Design review of a minibinder against a Eubacteriales ATP-binding protein

The binder covers a largely helical surface of the target, an ATP-binding protein from Eubacteriales, along with an adjoining loop and the C-terminal tail. The surface mixes aromatic, aliphatic and charged side chains, and the 87-residue minibinder meets it mainly with its third and fourth helices. All structures and outcomes here are computed, with binding judged from predicted complexes and nothing measured.

Target sequence: MTLNKFSVTADLDYSPESIDSFINICEGLISCITNDSSAKYFLKTAVDELSVNSIQHGYLKKSGKIRVCIERREDKIYLEIADHGIGIDPSAVNINREAQTEEDLQPNGWAMAILNRISNGVSIRSNHPRGAIVSLSINLPFNH

Starting binder sequence: MDEEEKELLKEIEEALDKVDTSNFSEEDKRAVKEVKEKLEKGNIKKSDYILFYVVAKIIIKENPGGEDAEKVEKAIYKYFRYVYKQQ

Co-folded model of the target and the binder:
Amino acid sequence: MTLNKFSVTADLDYSPESIDSFINICEGLISCITNDSSAKYFLKTAVDELSVNSIQHGYLKKSGKIRVCIERREDKIYLEIADHGIGIDPSAVNINREAQTEEDLQPNGWAMAILNRISNGVSIRSNHPRGAIVSLSINLPFNH
Amino acid sequence: MDEEEKELLKEIEEALDKVDTSNFSEEDKRAVKEVKEKLEKGNIKKSDYILFYVVAKIIIKENPGGEDAEKVEKAIYKYFRYVYKQQ
Repeated sequence: MTLNKFSVTADLDYSPESIDSFINICEGLISCITNDSSAKYFLKTAVDELSVNSIQHGYLKKSGKIRVCIERREDKIYLEIADHGIGIDPSAVNINREAQTEEDLQPNGWAMAILNRISNGVSIRSNHPRGAIVSLSINLPFNH
Repeated sequence: MDEEEKELLKEIEEALDKVDTSNFSEEDKRAVKEVKEKLEKGNIKKSDYILFYVVAKIIIKENPGGEDAEKVEKAIYKYFRYVYKQQ
């Protein structure tokens, strides 16, 4: 039996050690809210990719804070990651399932497209006073 | 599944079979084994795409710049390009 209602919000300072430790903790939390192996792979990958994205692109590989929210409400799991970096132009992110070119074969371009395709969709919006908020959700049972 | 999709999946399977995974962690070996099993059975679901992506990342991490690792990565992304066009 897993938790049908759960919410955690965590703030962390950017560092390789804090990010890795947080992702491991999130894996444990994810296991508390679902036993679906595909959902667990997806959510772990999403936390990892979105957190790294904030560091690499939001903060240009420099120090910064990220906020991670993981929430389950009934049969939906929500994930949100927010930063205070330089922000993201949503039109420049290749999350559109229909926009496929040879350039889309680059390794670091596929994570967002996959996350968008197999979730309820990836939402990217501005954070205040600056930065980006990236969010998504999945339904349980997850498509496996 | 059409014949092109079958050929792309076979390309992934063949490339993956050439990678030495003996030094991978048990978790990473399990991920690779799961992909191989799904490829053998042929019942690939959309939710399996994340597992293929994860395996590509694992293999590149363990064999940076390796020819066999790059072949697996390219085969997986080529499959993604194909299936994304079908939708």

Each design is made from the best one so far, called the parent, and compared with it.

The first swap is tyrosine 84 to phenylalanine, in the binder's fourth helix. Tyr84 lies against the target's Trp110, Ala113, Ile114 and Arg117 and hydrogen bonds to the backbone of Ala113 and Ile114. In a word, the prediction is better, and by a wide margin. Phe84 keeps all four neighbors without the hydrogen bonds, which suggests that this mostly nonpolar site suits a plain ring better than one with a hydroxyl to bury. This design becomes the parent.

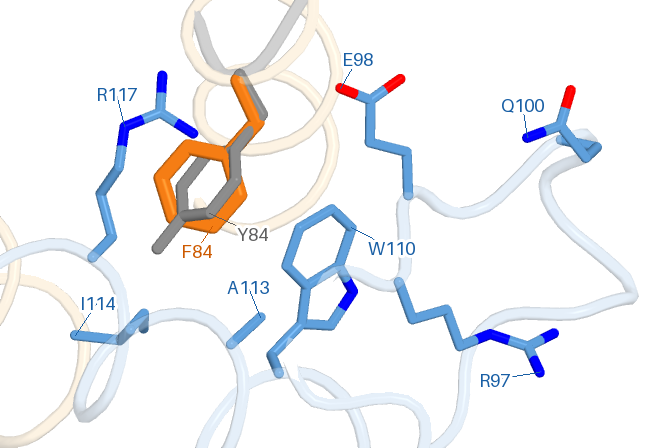
Tyrosine 84 to phenylalanine near the target's Trp110, Ala113, Ile114 and Arg117, with the old side chain gray, the new one orange and target residues blue. Dashes in these pictures mark polar contacts in a single prediction; some don't hold up in repeat predictions, and the text doesn't count them.

Next is serine 47 to leucine, early in the third helix, where Ser47 touches Phe142 of the target's tail. With leucine installed, the binder is predicted to be about equivalent. Leu47 also reaches the target's Ser38, Phe42 and His144, but the binder's Leu51 loses the target's Tyr41, and its Glu27 loses a salt bridge to the target's Lys44. Gains and losses may cancel, and Ser47 stays.

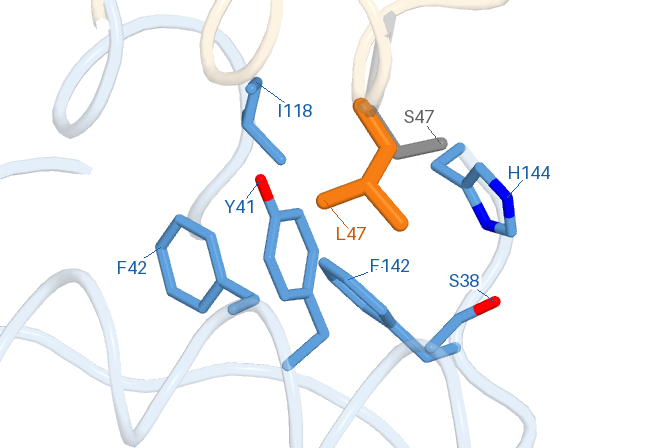
Serine 47 to leucine near the target's Ser38, Phe42, Phe142 and His144, with the old binder laid onto the new pose.

Phenylalanine 84 to leucine changes the residue resting on the target's Trp110, Ala113, Ile114 and Arg117. The variant behaves as a poorer binder in the model. Leu84 has the same neighbors and adds a backbone hydrogen bond to Arg117, while the binder's Tyr53 loses the target's Ile114. A broad, flat ring probably fills the site better than a branched chain, so Phe84 is kept.

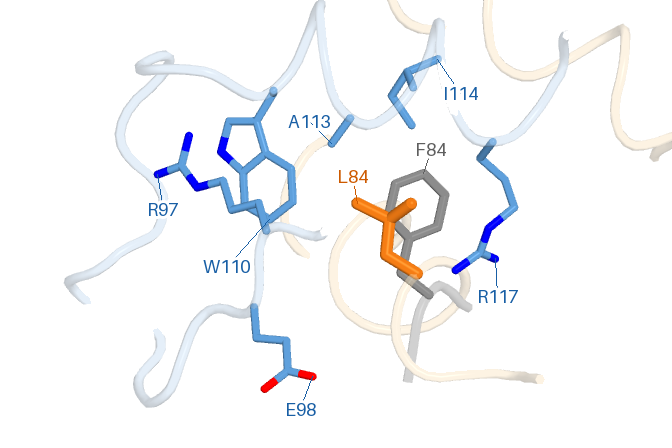
Phenylalanine 84 to leucine beside the target's Trp110, Ala113, Ile114 and Arg117.

Lysine 57 to phenylalanine, in the third helix, replaces a residue that forms a salt bridge with the target's Glu49. According to the prediction, this variant binds far worse than the parent. Phe57 finds no lasting contact. The target is acidic here, with Asp48 beside Glu49, and a ring likely offers nothing to replace the positive charge. Lys57 stays.

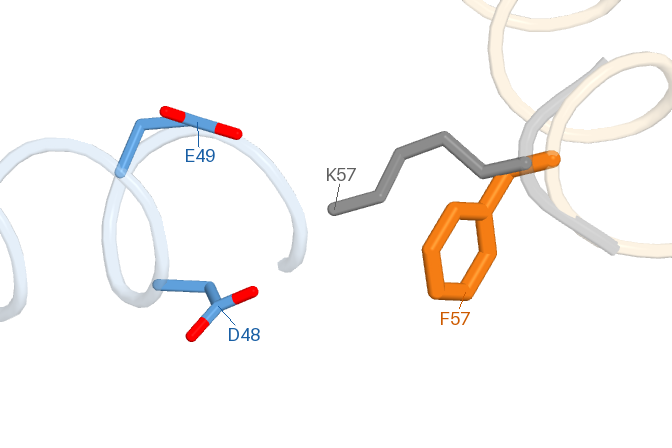
Lysine 57 to phenylalanine near the target's Asp48 and Glu49.

One design combines glutamate 34 to lysine, in the second helix, with lysine 46 to phenylalanine, at the start of the third. Glu34 hydrogen bonds to the target's Tyr41, and Lys46 makes a backbone-to-backbone hydrogen bond with its His144. The sequence containing both is predicted to bind much more loosely. Lys34 only grazes Tyr41, while Phe46 lies against the target's Arg117, Ile118 and His144. Losing the hydrogen bonds could be the cost, but the blame cannot be divided, and neither swap is kept.

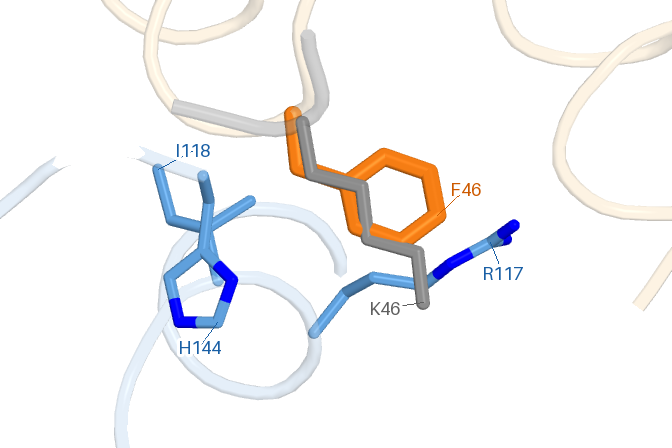
Lysine 46 to phenylalanine near the target's Arg117, Ile118 and His144.

Glutamate 73 to phenylalanine alters a fourth-helix residue that just brushes the target's Pro107. Summed up in a word, the computed result is worse. Phe73 settles on the target's Leu105, Gln106 and Pro107, but farther along the binder's helix Tyr77 loses Pro107, Arg81 loses Trp110 and Phe84 loses Ala113. The new ring may nudge the helix out of a better position, and Glu73 remains.

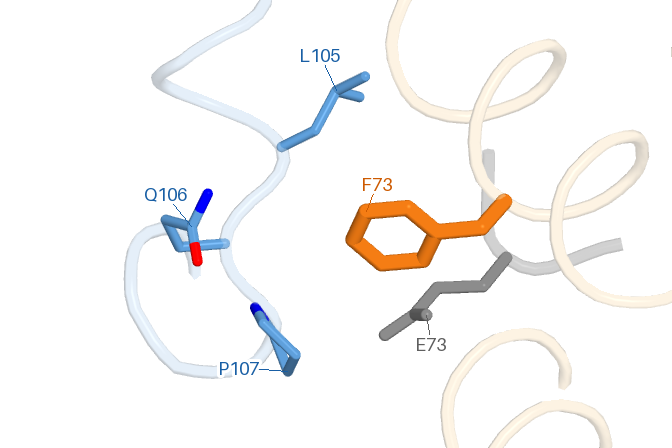
Glutamate 73 to phenylalanine beside the target's Leu105, Gln106 and Pro107.

Glutamate 34 to phenylalanine replaces the hydrogen-bond partner of the target's Tyr41. With this swap in place, the model gives a roughly equivalent binder. Phe34 rests against the target's Ser37 and Tyr41, so ring packing seems to compensate for the hydrogen bond. The parent is unchanged.

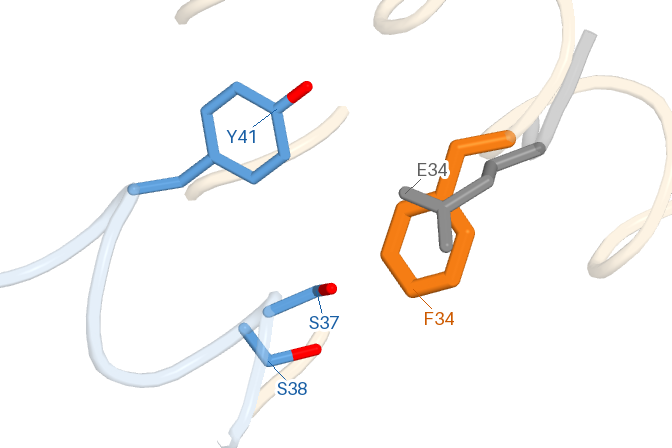
Glutamate 34 to phenylalanine near the target's Ser37, Ser38 and Tyr41.

Lysine 45 to methionine falls in the loop before the third helix, where Lys45 lightly touches the target's Asn143 and His144. The variant is modelled as about equal to the parent. Met45 only skims Asn143, and so marginal a position probably gains little from either charge or hydrophobicity. Lys45 stays.

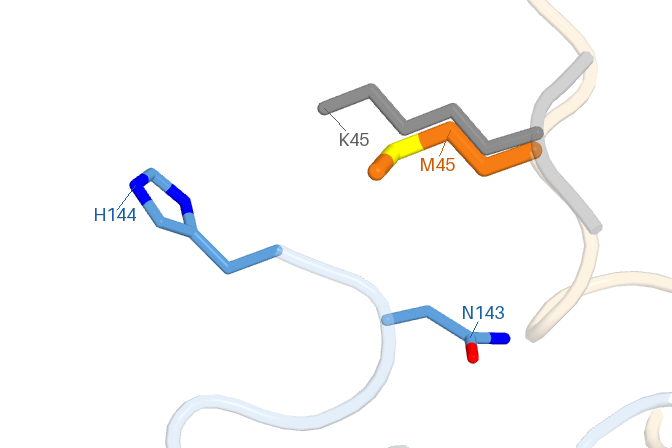
Lysine 45 to methionine near the target's Asn143 and His144.

Phenylalanine 80 to asparagine comes together with arginine 81 to valine, both in the fourth helix. Phe80 contacts the target's Trp110 and Ile114, and Arg81 its Ala99 and Trp110. The prediction has this variant binding far worse than the parent. The binder can no longer be placed reliably, so there are no new contacts to interpret. Shortening two side chains that cover Trp110 is a plausible cause, though their separate effects are unknown. Both swaps are dropped.

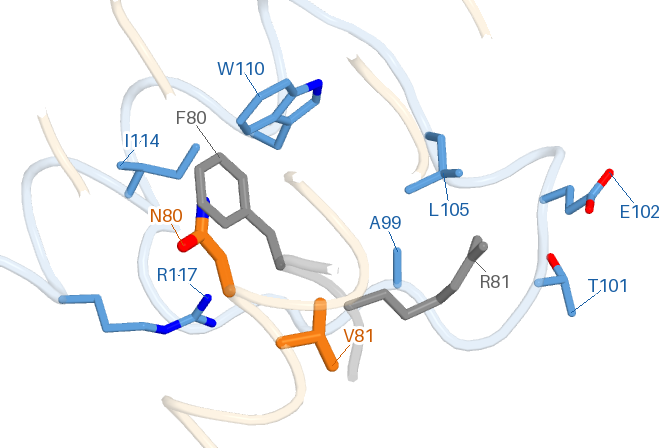
Phenylalanine 80 to asparagine and arginine 81 to valine near the target's Ala99, Trp110 and Ile114.

Glutamate 34 to proline again changes the second-helix residue bonded to the target's Tyr41. This sequence is expected to bind more loosely. Pro34 holds no consistent contact, the binder's Glu27 loses the target's Lys44, and its Tyr53 loses the target's Thr45. Giving up Tyr41 is a likely cost, and proline may also disturb the helix. The swap is not kept.

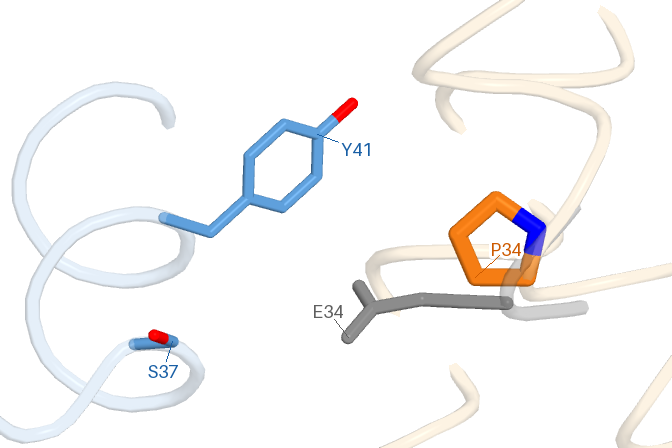
Glutamate 34 to proline near the target's Ser37 and Tyr41.

Glutamate 34 to alanine puts a methyl group in place of that same partner of Tyr41. The predicted verdict, in a word, is worse. Ala34 also makes no stable contact. Since alanine suits helices, backbone strain alone is unlikely to explain the losses here. The position seems to need a side chain that engages Tyr41, as glutamate and phenylalanine do, and Glu34 stays.

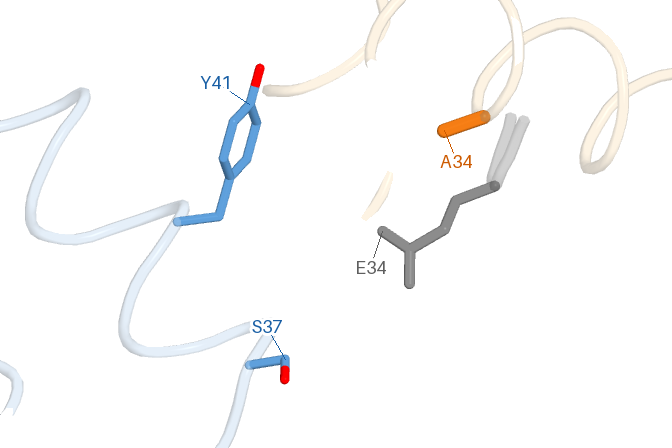
Glutamate 34 to alanine near the target's Ser37 and Tyr41.

Lysine 46 to glutamate reverses the charge of the residue whose backbone bonds to the target's His144. With glutamate installed, the binder is predicted to be superior. Glu46 touches His144 and forms a salt bridge with the target's Arg117. An attractive charge beside that arginine probably explains the gain, and this design becomes the parent.

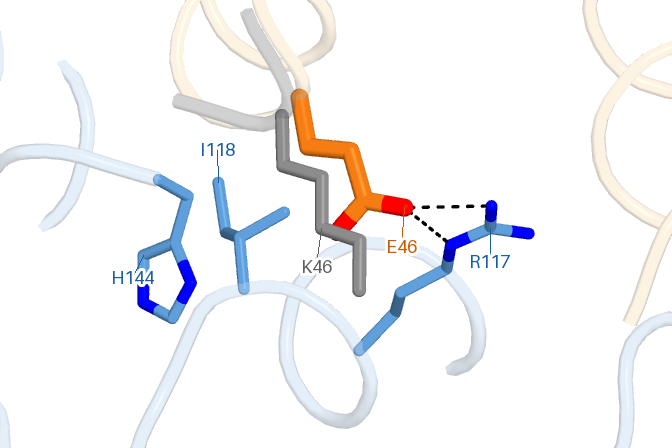
Lysine 46 to glutamate near the target's Arg117, Ile118 and His144.

Tyrosine 53 to lysine sits in the middle of the third helix. Tyr53 contacts the target's Thr45, Ala111 and Ile114 and hydrogen bonds to its Glu49. In the model, the variant is a severely compromised binder. No dependable binding geometry emerges. Although lysine could in principle pair with Glu49, it probably cannot replace a ring that spans two target helices. Tyr53 is retained.

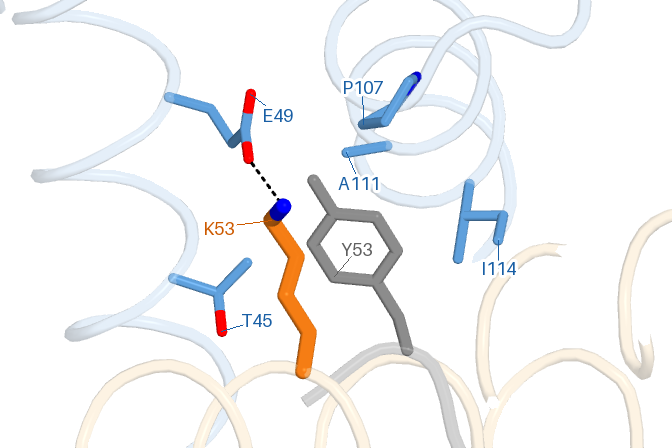
Tyrosine 53 to lysine among the target's Thr45, Glu49, Ala111 and Ile114.

Isoleucine 50 to proline, in the third helix, is paired with arginine 81 to lysine, in the fourth. Ile50 touches the target's Tyr41, Phe42, Thr45 and Ile118, and Arg81 its Trp110. According to the prediction, the variant binds better than the parent. Pro50 trades Thr45 for Ile114, and Lys81 adds Ala99 to Trp110. The binder's Tyr49 also reaches Ile114, and its Glu34 regains the hydrogen bond to Tyr41. Proline's compact ring may let the helix sit more snugly, but neither swap can be credited alone. Both are carried forward.

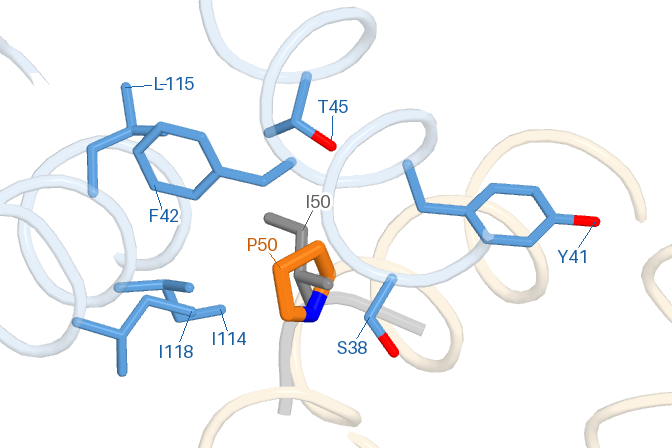
Isoleucine 50 to proline among the target's Tyr41, Phe42, Thr45, Ile114 and Ile118.

Valine 54 to glutamine changes a third-helix residue that leans on the target's Tyr41. The sequence containing glutamine is predicted to bind more tightly. Gln54 keeps Tyr41, extends to the target's Lys44 and hydrogen bonds to its Thr45. A longer chain with a polar tip appears to suit this partly polar patch, and the design becomes the parent.

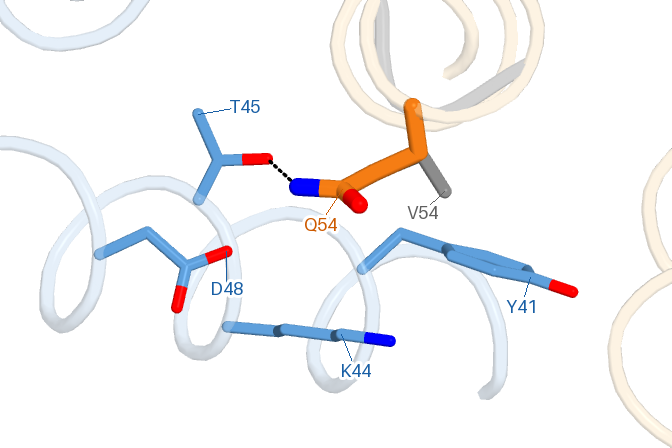
Valine 54 to glutamine near the target's Tyr41, Lys44 and Thr45.

Glutamate 27 to arginine, in the second helix, replaces an acid lying close to the target's own Glu27. In a word, the prediction is neutral. Arg27 forms a salt bridge with that glutamate but sits near the target's Lys44, so one repulsion seems to be exchanged for another. The parent stands.

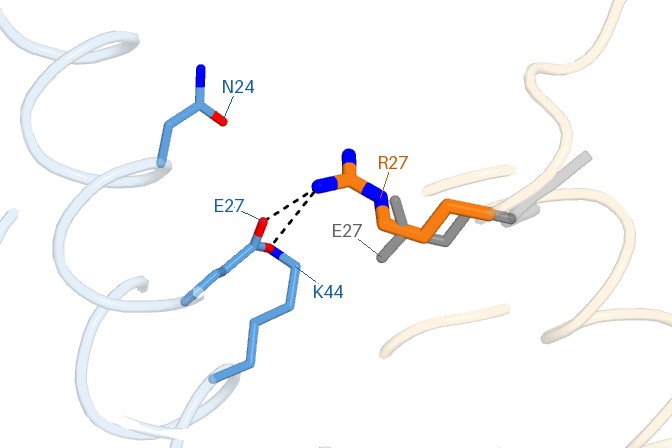
Glutamate 27 to arginine near the target's Glu27 and Lys44.

The best design overall carries Glu46, Pro50, Gln54, Lys81 and Phe84. It is predicted to bind far better than the start, with a confidently modelled interface.

Final binder sequence: MDEEEKELLKEIEEALDKVDTSNFSEEDKRAVKEVKEKLEKGNIKESDYPLFYQVAKIIIKENPGGEDAEKVEKAIYKYFKYVFKQQ

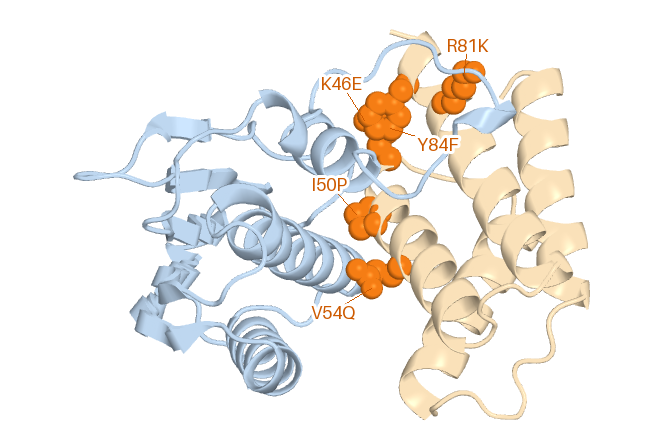
The whole final complex, with the target pale blue, the binder pale orange and side chains that differ from the start as orange spheres.

The predictions favor aromatic cover for the target's Trp110 and Ile114 and their neighbors, supplied by the binder's Tyr53, Phe80 and Phe84. Position 84 does better with phenylalanine than with tyrosine or leucine. Pro50, on the target's Tyr41 and Phe42, and Lys81, on its Trp110, are supported only as a pair.

Around that core, the models favor an acid at binder position 46 for the target's Arg117, and glutamine at 54 for its Thr45. They also favor lysine at 57 for the acidic patch, where its partner in the final complex is Asp48, and glutamate or phenylalanine at 34 to engage Tyr41.

They argue against removing the ring at binder position 53 or the charge at 57, shortening 80 and 81 together, placing alanine or proline at 34, and adding a ring at 73. The swaps tried at 27, 45 and 47 make little predicted difference, even where they add contacts.